# Fitting a nanobody to an acidic site on a stefin-C-like protein

Acidic side chains are costly to bury unless new polar partners replace the water they lose. This site on the stefin-C-like protein of Cebidichthys violaceus mixes such groups with hydrophobic ones across a helix, strands and loops, so a binder has to cover the greasy patches while accommodating the charges beside them.

Target sequence: MTSQLTSTDLVTMAGAEGWSDTMDANQEIQTICDQEKPQVQTMTGANYVDFKAVKYRNKSVRGGQNLIIKVFVGEDDYIHLSLYEPFDGKVQIRGVKQKRTKEDELTPFPN

Starting nanobody: EVQLVESGGGVVQPGGSLRLSCVASRITFDIFRMAWYRQTPGNQRDWLATILYLGFTGYADSVKGRFTVSRDNAKNTVYLQMNSLRPEDTALYYCRDLRYDYWGQGTLVTVSS

Modelled complex:
């Protein structure tokens, strides 16, 4: 995403099903990943040495925000995290996809 | 330990405005997931407004369009701007940290003629 949005970018950001375009992770996204890392490790059984957020997408929903985050976990290996940020409560992990690649698209998680 | 301190409450006439502040006591404490609630005697605390990571906000239907939550990370402060106040907005107002569930002690808002 550039520092300036065009009308085409606005349509793309509103996109099909209301998900944003894929964006570069920032320090705030890294912070939520670090906070959730212990539970992610419990869910996957892994002990991640690297846990670096690279890309994300978000979608506004009635009760909060959905996030999908691509996380580098070392040796050309990535995971995708599906998170829910409720307006009234703690972050919830909705799912984790393991063994992703740098090129894999951040697609919404199936129900 | 982190303390959250609300301020800015007071007495105001219907239709008036107030701006509440919630200051976090430690500069290393992040204020990325912060919410405002209110409580009347004998009732549960009602959620009003939240500001999340990336600055996304959400509001309860009862206050949408009248209240605005915002934050100033440099001052470790979250704000609630309250406009078009009504007698039913009279309550003790609390800020809450959604990560650790810290609560402030509250600031009283009274809306009366």
């Amino acid at each position: 995403m550039t520092s300036q949005l065009t009308s085409t970018d606005l349509v793309t950001m509103a996109g099909a099903e209301g998900w944003s375009d894929t964006m570069d992770a920032n320090q705030e996204i890294q912070t939520i990943c670090d906070q959730e890392k212990p539970q992610v490790q419990t869910m996957t059984g892994a002990n991640y040495v690297d846990f670096k957020a690279v890309k994300y997408r978000n979608k506004s929903v009635r009760g909060g925000q959905n996030l999908i985050i691509k996380v580098f976990v070392g040796e050309d290996d990535y995971i995708h995290l599906s998170l829910y940020e409720p307006f009234d409560g703690k972050v919830q992990i909705r799912g984790v996809k393991q063994k992703r690649t740098k090129e894999d698209e951040l697609t919404p998680f199936p129900n | 330990e982190v303390q959250l301190v609300e301020s800015g409450g007071g007495v105001v006439q219907p239709g008036g405005s107030l701006r509440l502040s919630c200051v976090a006591s430690r500069i290393t404490f992040d204020i990325f997931r912060m919410a405002w609630y209110r409580q009347t005697p004998g009732n549960q605390r009602d959620w009003l407004a939240t500001i999340l990571y990336l600055g996304f906000t959400g509001y309860a239907d009862s206050v949408k369009g009248r209240f605005t939550v915002s934050r100033d990370n440099a001052k470790n402060t979250v704000y609630l701007q309250m406009n078009s106040l009504r007698p039913e907005d009279t309550a003790l107002y609390y800020c809450r940290d959604l990560r650790y569930d810290y609560w402030g002690q509250g600031t009283l808002v009274t809306v009366s003629s």

All structures and effects described here were computed, and none was checked by experiment. Each mutant was made from the best design so far, called the reference, and compared with it. Numbering is sequential along each chain, with no antibody scheme, and residues belong to the binder unless marked as the target's.

## 1. F32H, R33W, R99T

This mutant came out far behind the starting design in the prediction. R33 had formed a salt bridge with target E85 and hydrogen bonds to the backbone of target P86 and G89, while F32 and R99 had rested on the target helix. Tryptophan may have been too bulky at position 33, but no reliable binding mode emerged to show which mutation mattered.

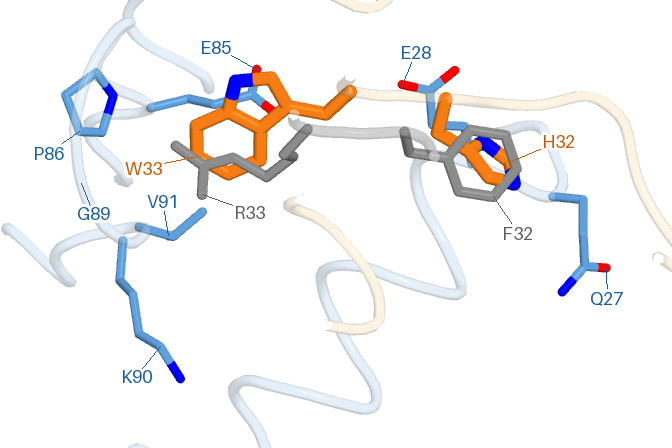
R33W and F32H near target E28, E85 and G89, with old side chains in gray, new ones in orange and target residues in blue. These views use one predicted model apiece and draw its polar contacts as dashes; some don't hold up in repeat predictions, and the text doesn't count them.

## 2. L54R, R96Y, R99H

These mutations were predicted to destabilize the complex. R54 gained salt bridges with target E28 and E85 but gave up leucine's packing on target I29 and Y56, and H99 hydrogen-bonded to target Q35. The binder shifted, and target D88 lost both its salt bridge with R96 and its hydrogen bond with Y37. The new polar contacts apparently did not repay those losses.

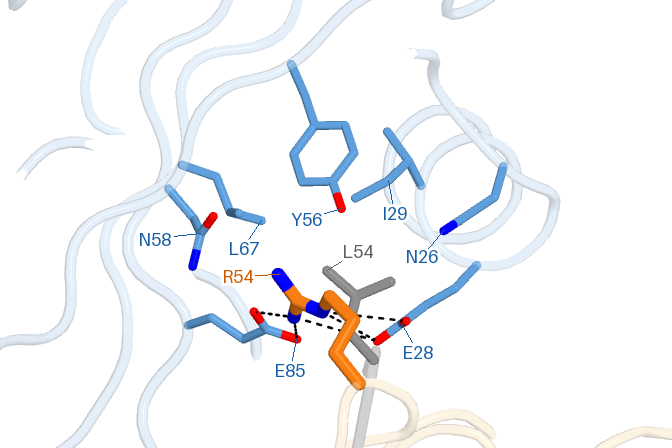
L54R among target E28, I29, Y56 and E85.

## 3. F32Y, R33F, Y53D

A much weaker binder was expected from this combination, and it could not be placed with confidence. Phenylalanine removed the charge that had paired with target E85, while aspartate replaced a ring lying against target E28, T31, I32 and E85. Repulsion from the two glutamates was a plausible contributor.

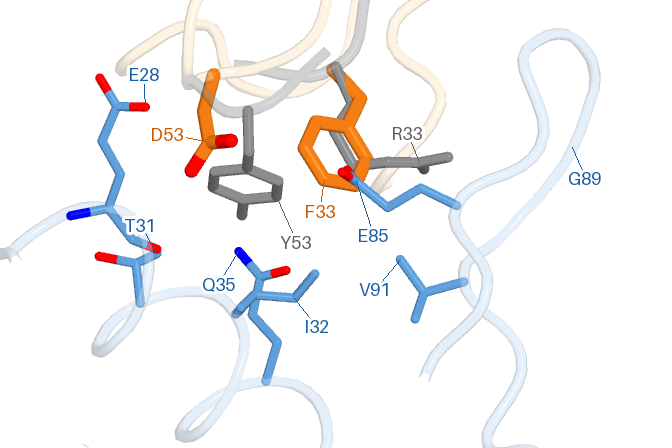
R33F and Y53D laid onto the reference pose, near target E28, I32 and E85.

## 4. D30A, F32L, Y53T

The mutant came out far ahead in the prediction and became the reference, carrying all three mutations forward. Y53 had leaned on the target helix and hydrogen-bonded to target Q35. The smaller T53 packed against target E28 and L67, hydrogen-bonded to target E85, and made backbone hydrogen bonds to target Q65 and E85.

L32 reached target T31 and I32 in addition to target E28, and the unchanged F29 settled onto the same helix. Position 30 stayed peripheral, though it shed a negative charge. Smaller side chains probably let both loops seat more closely, outweighing a few contacts lost by R33, L52 and F56, but no single mutation could be credited.

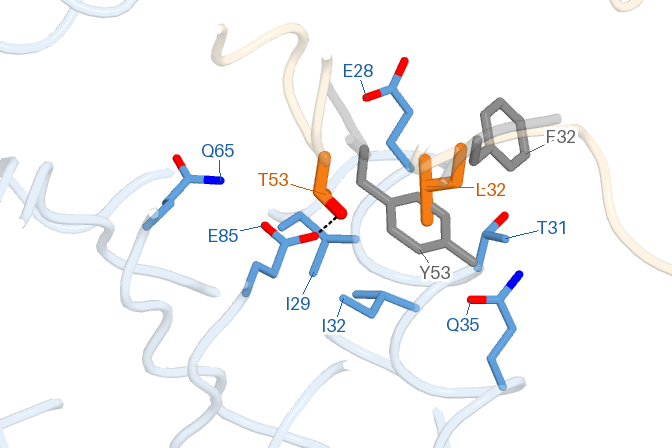
Y53T and F32L with target E28, T31, I32, Q65 and E85.

## 5. F29G, L32V, F56V

Together these mutations were predicted to be neutral, and the reference stayed. Glycine gave up the packing of F29 on target T31, D34 and Q35, V32 no longer reached target I32, and V56 kept target Q65 and F87 but lost target S60 and G64. A new backbone hydrogen bond from A30 to target T31 may have offset the reduced packing.

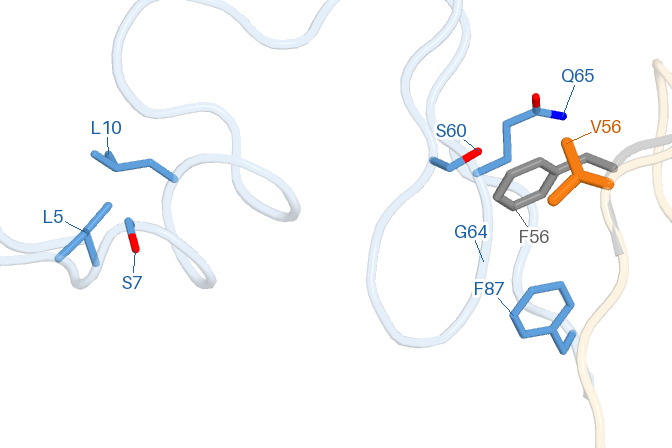
F56V beside target S60, G64, Q65 and F87.

## 6. F29H, L32F, R33K

The prediction put this mutant behind the reference. K33 still lay against target E85 and V91, but lacked arginine's salt bridge and its hydrogen bond to the backbone of target G89. H29 made no lasting contact, F32 missed target I32, and N73 lost its hydrogen bond to target E28. A looser hold on the helix could have mattered as much as the lysine.

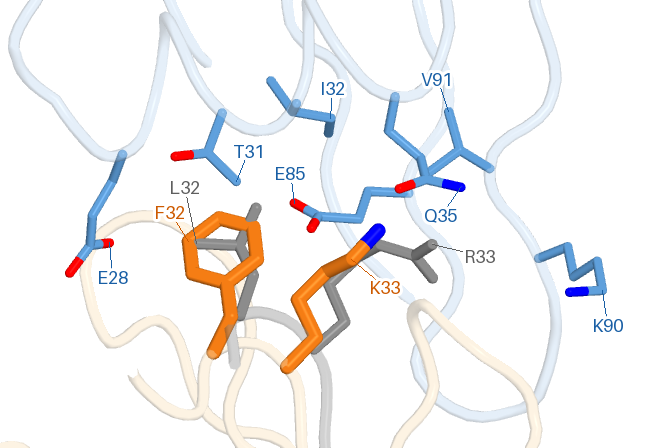
R33K and L32F near target E28, I32, E85 and V91.

## 7. R33Y, L52N, D101E

This set was predicted to be strongly deleterious, and it gave no dependable pose. L52 had packed against target G64, E85 and F87, and polar asparagine was probably a poor partner for that aromatic ring. The R33 salt bridge was also removed, whereas D101 had only grazed target K90.

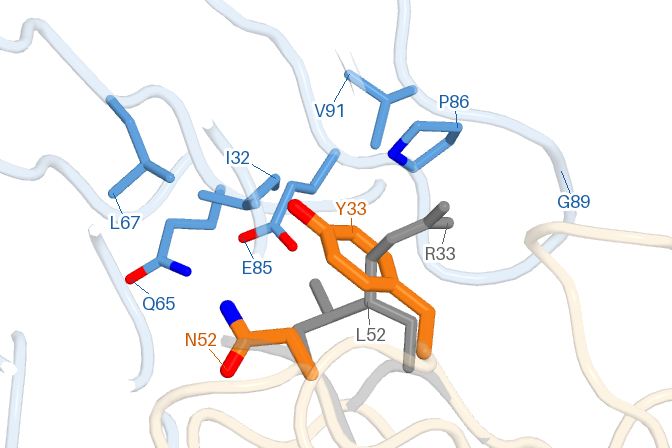
R33Y and L52N laid onto the reference pose, near target Q65, E85 and V91.

## 8. R33G, L52G, F56V

The mutant fell far behind in the prediction, with no well-defined complex. The glycines removed two side chains that had flanked target E85, one of which also covered target F87, and they probably made the loops more flexible. F56V had been tolerated in mutant 5, so suspicion fell on one or both glycines.

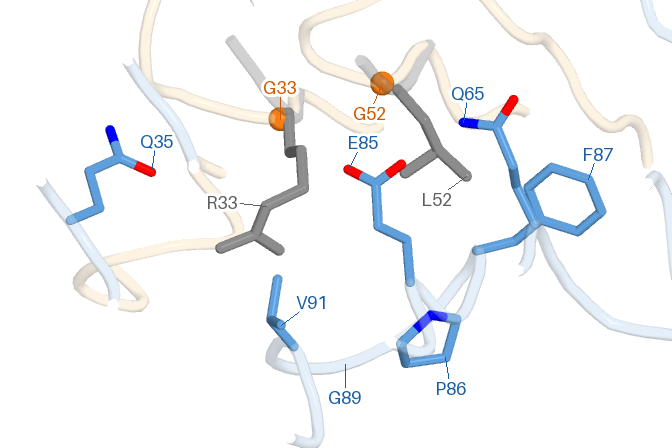
R33G and L52G laid onto the reference pose, near target E85, F87 and V91.

## 9. T50D, L52D, D101Y

These mutations were predicted to destabilize the complex severely. The binder adopted a different pose, in which none of the new residues held a steady contact. T50 had hydrogen-bonded to the backbone of target F87, and both T50 and L52 had packed on that residue. Two carboxylates likely suited neither its ring nor the nearby target E85 and D88.

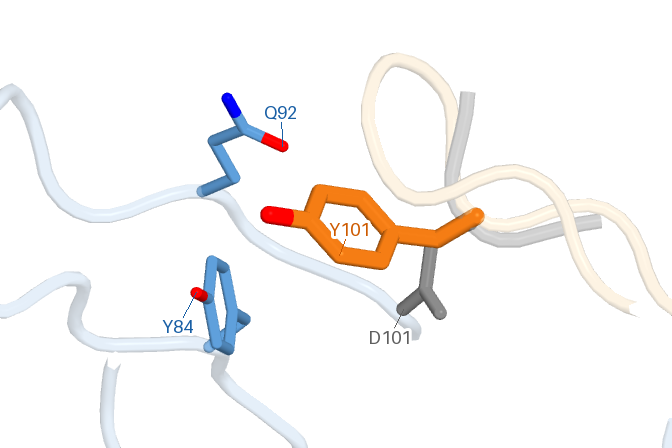
D101Y near target Y84 and Q92, with the old binder laid onto the new pose.

## 10. F29G, R33G, F56V

This mutant came out about level in the prediction and was not kept. G33 lost arginine's contacts with target E85, G89 and V91. G29 and V56 behaved as in mutant 5, and A30 again gained a backbone hydrogen bond to target T31.

The R33 salt bridge was therefore dispensable in this setting, however important it had looked. Mutant 8 shared R33G and F56V but carried L52G instead of F29G, which pointed to L52 as the harder side chain to spare.

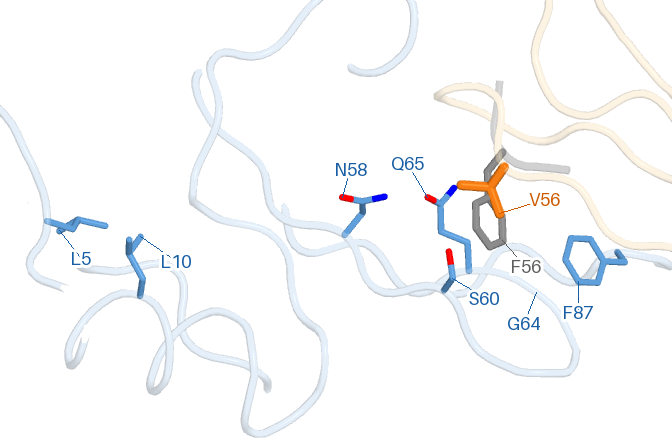
F56V with target N58, S60, Q65 and F87.

## 11. T28P, F29E, R99Q

This mutant was expected to be a stronger binder, and all three mutations passed into the new reference. E29 kept the packing on target T31 and Q35 and added a hydrogen bond to the latter, whose amide can donate to a carboxylate. Q99 still lay against target Q35, although arginine's hydrogen bond to that backbone and its salt bridge with target E36 were gone. P28 made no steady contact but might have stiffened the loop. The individual contributions could not be separated.

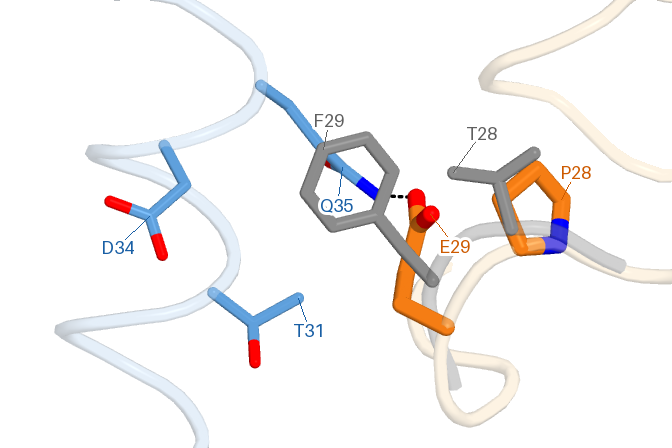
F29E and T28P beside target T31, D34 and Q35.

## 12. T53N, L54P, G55P

The prediction placed this mutant far behind the new reference. N53 lost threonine's hydrogen bonds to target E85, P54 lost the backbone hydrogen bond to target E28, and L32 slipped off target I32. Proline preserved the packing on target I29, Y56 and N58, but it has no amide hydrogen to donate, and two in a row may have distorted the loop.

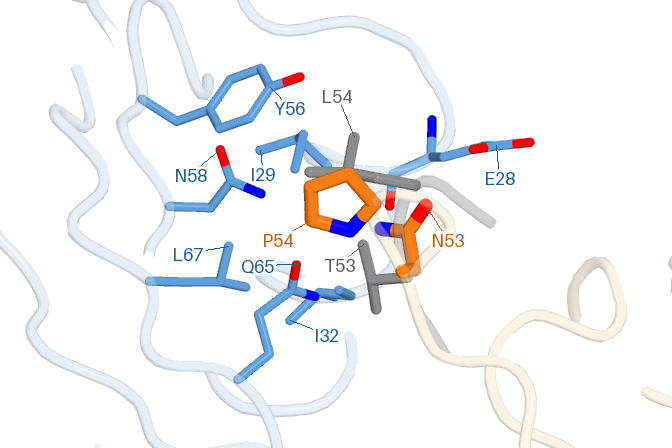
L54P and T53N among target E28, I29, Y56 and Q65.

## 13. R33T, L52F, T53F

A large loss of stability was predicted, and no trustworthy pose was found. L52 and T53 had both sat against target E85, where two phenyl rings may not have fitted, and F53 had no hydroxyl to offer the carboxylate. The R33 salt bridge was removed too, although mutant 10 had tolerated that loss.

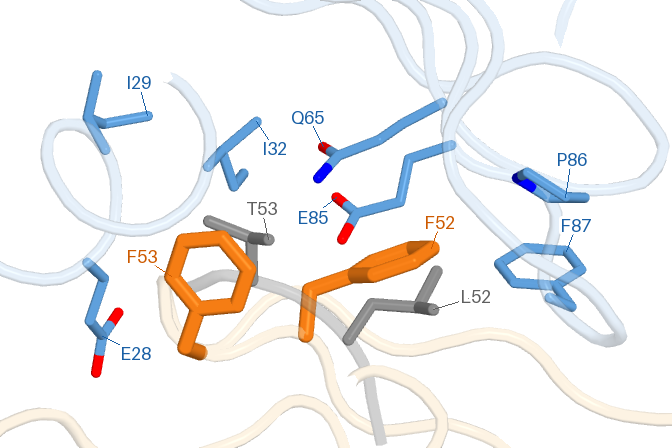
T53F and L52F near target E28, Q65, E85 and F87.

## 14. E29L, L54S, L98W

This combination was expected to bind much more weakly. S54 hydrogen-bonded to target Q65 but abandoned the patch formed by target I29, Y56 and N58. L29 made no stable contact, and L32 lost its packing on the target helix. W98 gained contacts with target D88, G89 and K90, seemingly too little to compensate.

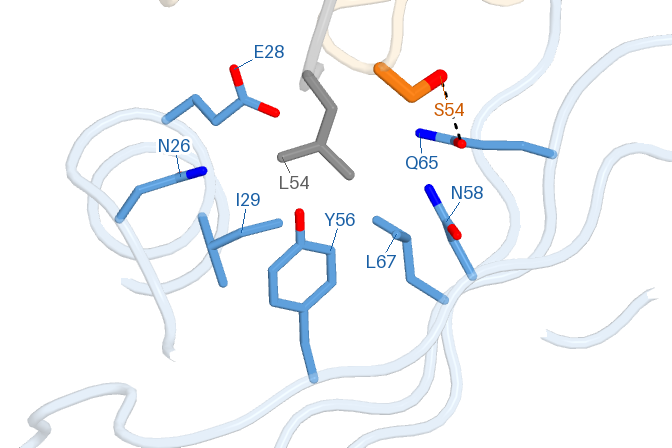
L54S with target I29, Y56, N58 and Q65.

## 15. L32V, F56V, Q99R

The mutations were predicted to be deleterious. V32 only brushed the target helix, V56 lost target S60 and F87, and E29 lost its packing on target T31 and Q35. R99 touched target Q35 as glutamine had. Both valines had been tolerated alongside G29 in mutant 5, so either their cost depended on the surrounding sequence or the returning arginine contributed.

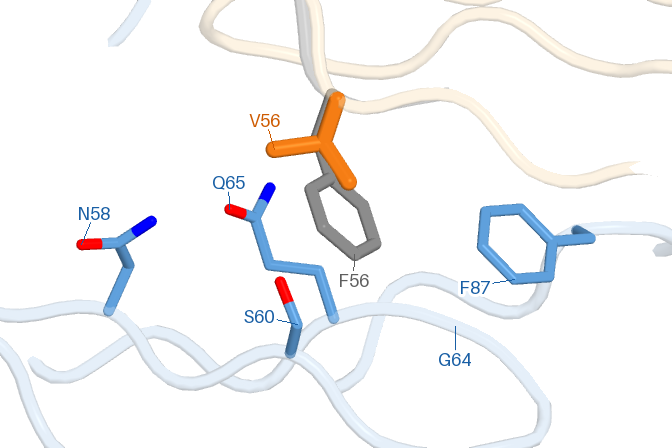
F56V near target S60, Q65 and F87.

## 16. L32Y, T53V, L54Y

This mutant finished far behind in the prediction. Valine resembles threonine in shape but lacks its hydroxyl, and V53 made none of the earlier hydrogen bonds to target Q65 and E85. Y32 touched target Q27 instead of target I32, while Y54 added hydrogen bonds to target N26. The polar losses at position 53 offered a likely explanation, though both tyrosines also added bulk.

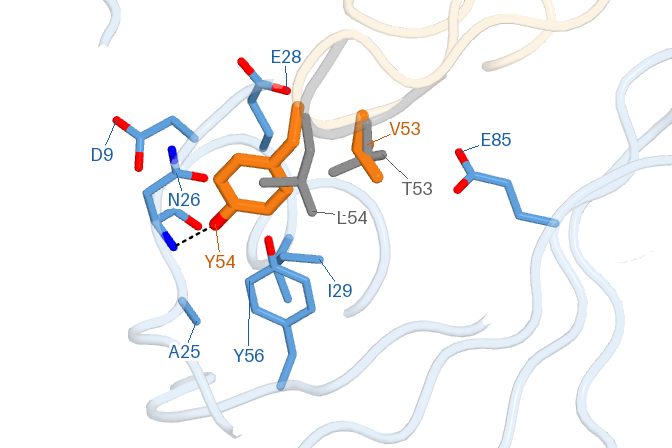
L54Y and T53V near target N26, E28, Y56 and E85, with the old binder laid onto the new pose.

## 17. T50N, F56T, T57I

These changes were predicted to destabilize the complex greatly, which the contacts at the mutated positions did little to explain. N50 kept threonine's interactions with target F87, T56 lost target S60 but hydrogen-bonded to target Q65, and I57 stayed marginal. The cost may have arisen in the framework, where Y37 parted from target D88 and W47 from target F87.

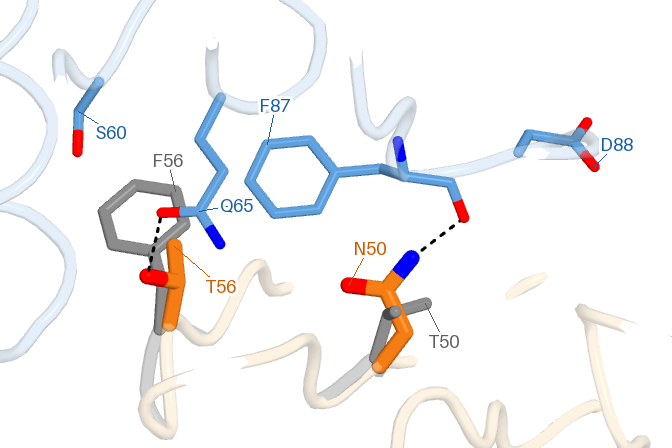
F56T and T50N near target S60, Q65, F87 and D88, with the old binder laid onto the new pose.

## 18. A35N, T50V, T53M

The predicted effect was strongly deleterious. V50 lost the hydrogen bond to the backbone of target F87, although N35 supplied one. M53 kept its backbone hydrogen bonds but lacked the hydroxyl that had engaged target E85. The binder shifted, perhaps to accommodate the longer side chain, and both E29 and L32 lost packing on the target helix.

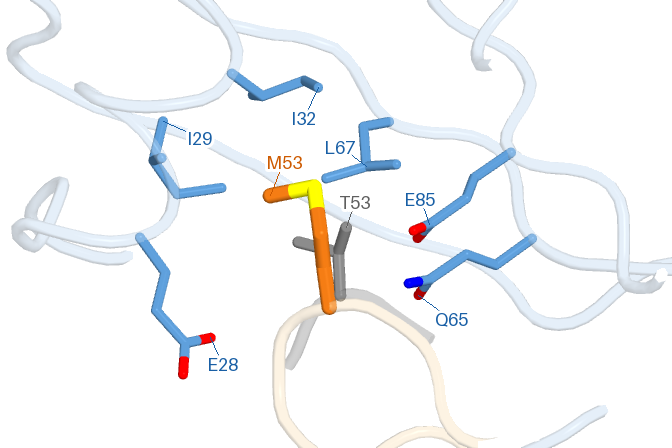
T53M among target I29, I32, Q65 and E85, with the old binder laid onto the new pose.

## 19. A35V, G58W, Q99E

This mutant was expected to be a far weaker binder. W58 packed against target G64 and F87, but F56 lost its contact with target F87 and Y37 separated from target D88. The large indole may have displaced existing partners. V35 and E99 kept their predecessors' contacts, though glutamate added negative charge near an acidic surface.

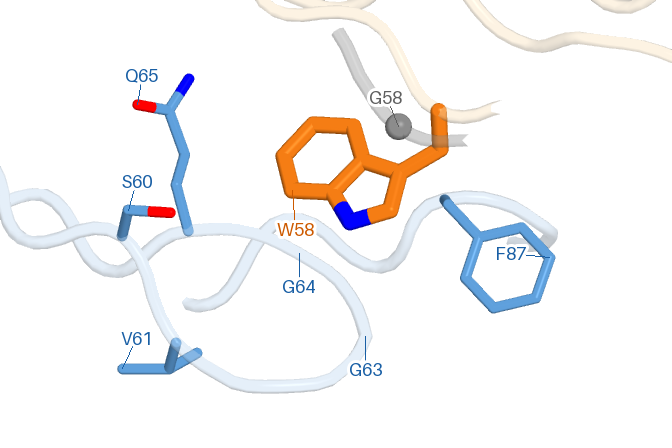
G58W beside target G64, Q65 and F87.

## What this target wants from a binder

The best design was mutant 11, which came out far ahead of the start in the prediction and carried T28P, F29E, D30A, F32L, Y53T and R99Q.

Final sequence: EVQLVESGGGVVQPGGSLRLSCVASRIPEAILRMAWYRQTPGNQRDWLATILTLGFTGYADSVKGRFTVSRDNAKNTVYLQMNSLRPEDTALYYCRDLQYDYWGQGTLVTVSS

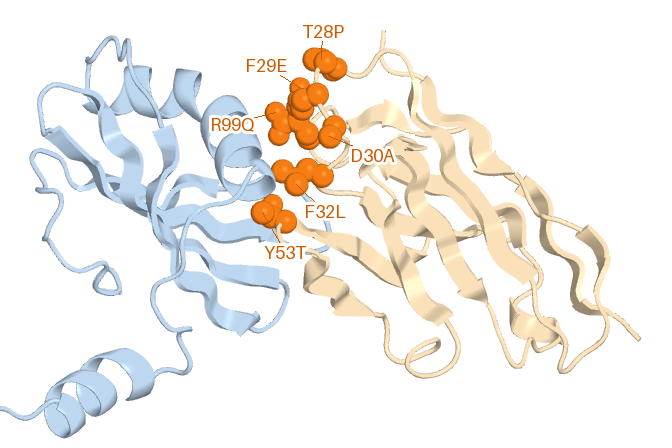
The final complex, with the target in pale blue, the binder in pale orange and side chains that differ from the start as orange spheres.

The predictions favored a compact CDR2, with leucine at 52 against target E85 and F87, a small hydroxyl-bearing threonine at 53 for target E85, and leucine at 54 over target I29 and Y56. Along the target helix they favored a medium-sized aliphatic residue at 32, with polar E29 and Q99 meeting target Q35. Because mutations came in groups, these preferences remained inferences.

The modelled interface also relied on T50, W47 and F56 around target F87, and on partners for the acids: Y37 and R96 for target D88, and R71 and N73 for target E28. R33 paired with target E85, although glycine at 33 and valine at 56 were tolerated alongside G29.

The predictions disfavored combinations that put acids at 50, 52 or 53, aromatic rings at 33, prolines in CDR2, or extra bulk at 52, 53 or 58. New contacts did not pay when they came at the expense of the hydrogen bonds from T53, the packing of L54 or the pairing of Y37 with target D88.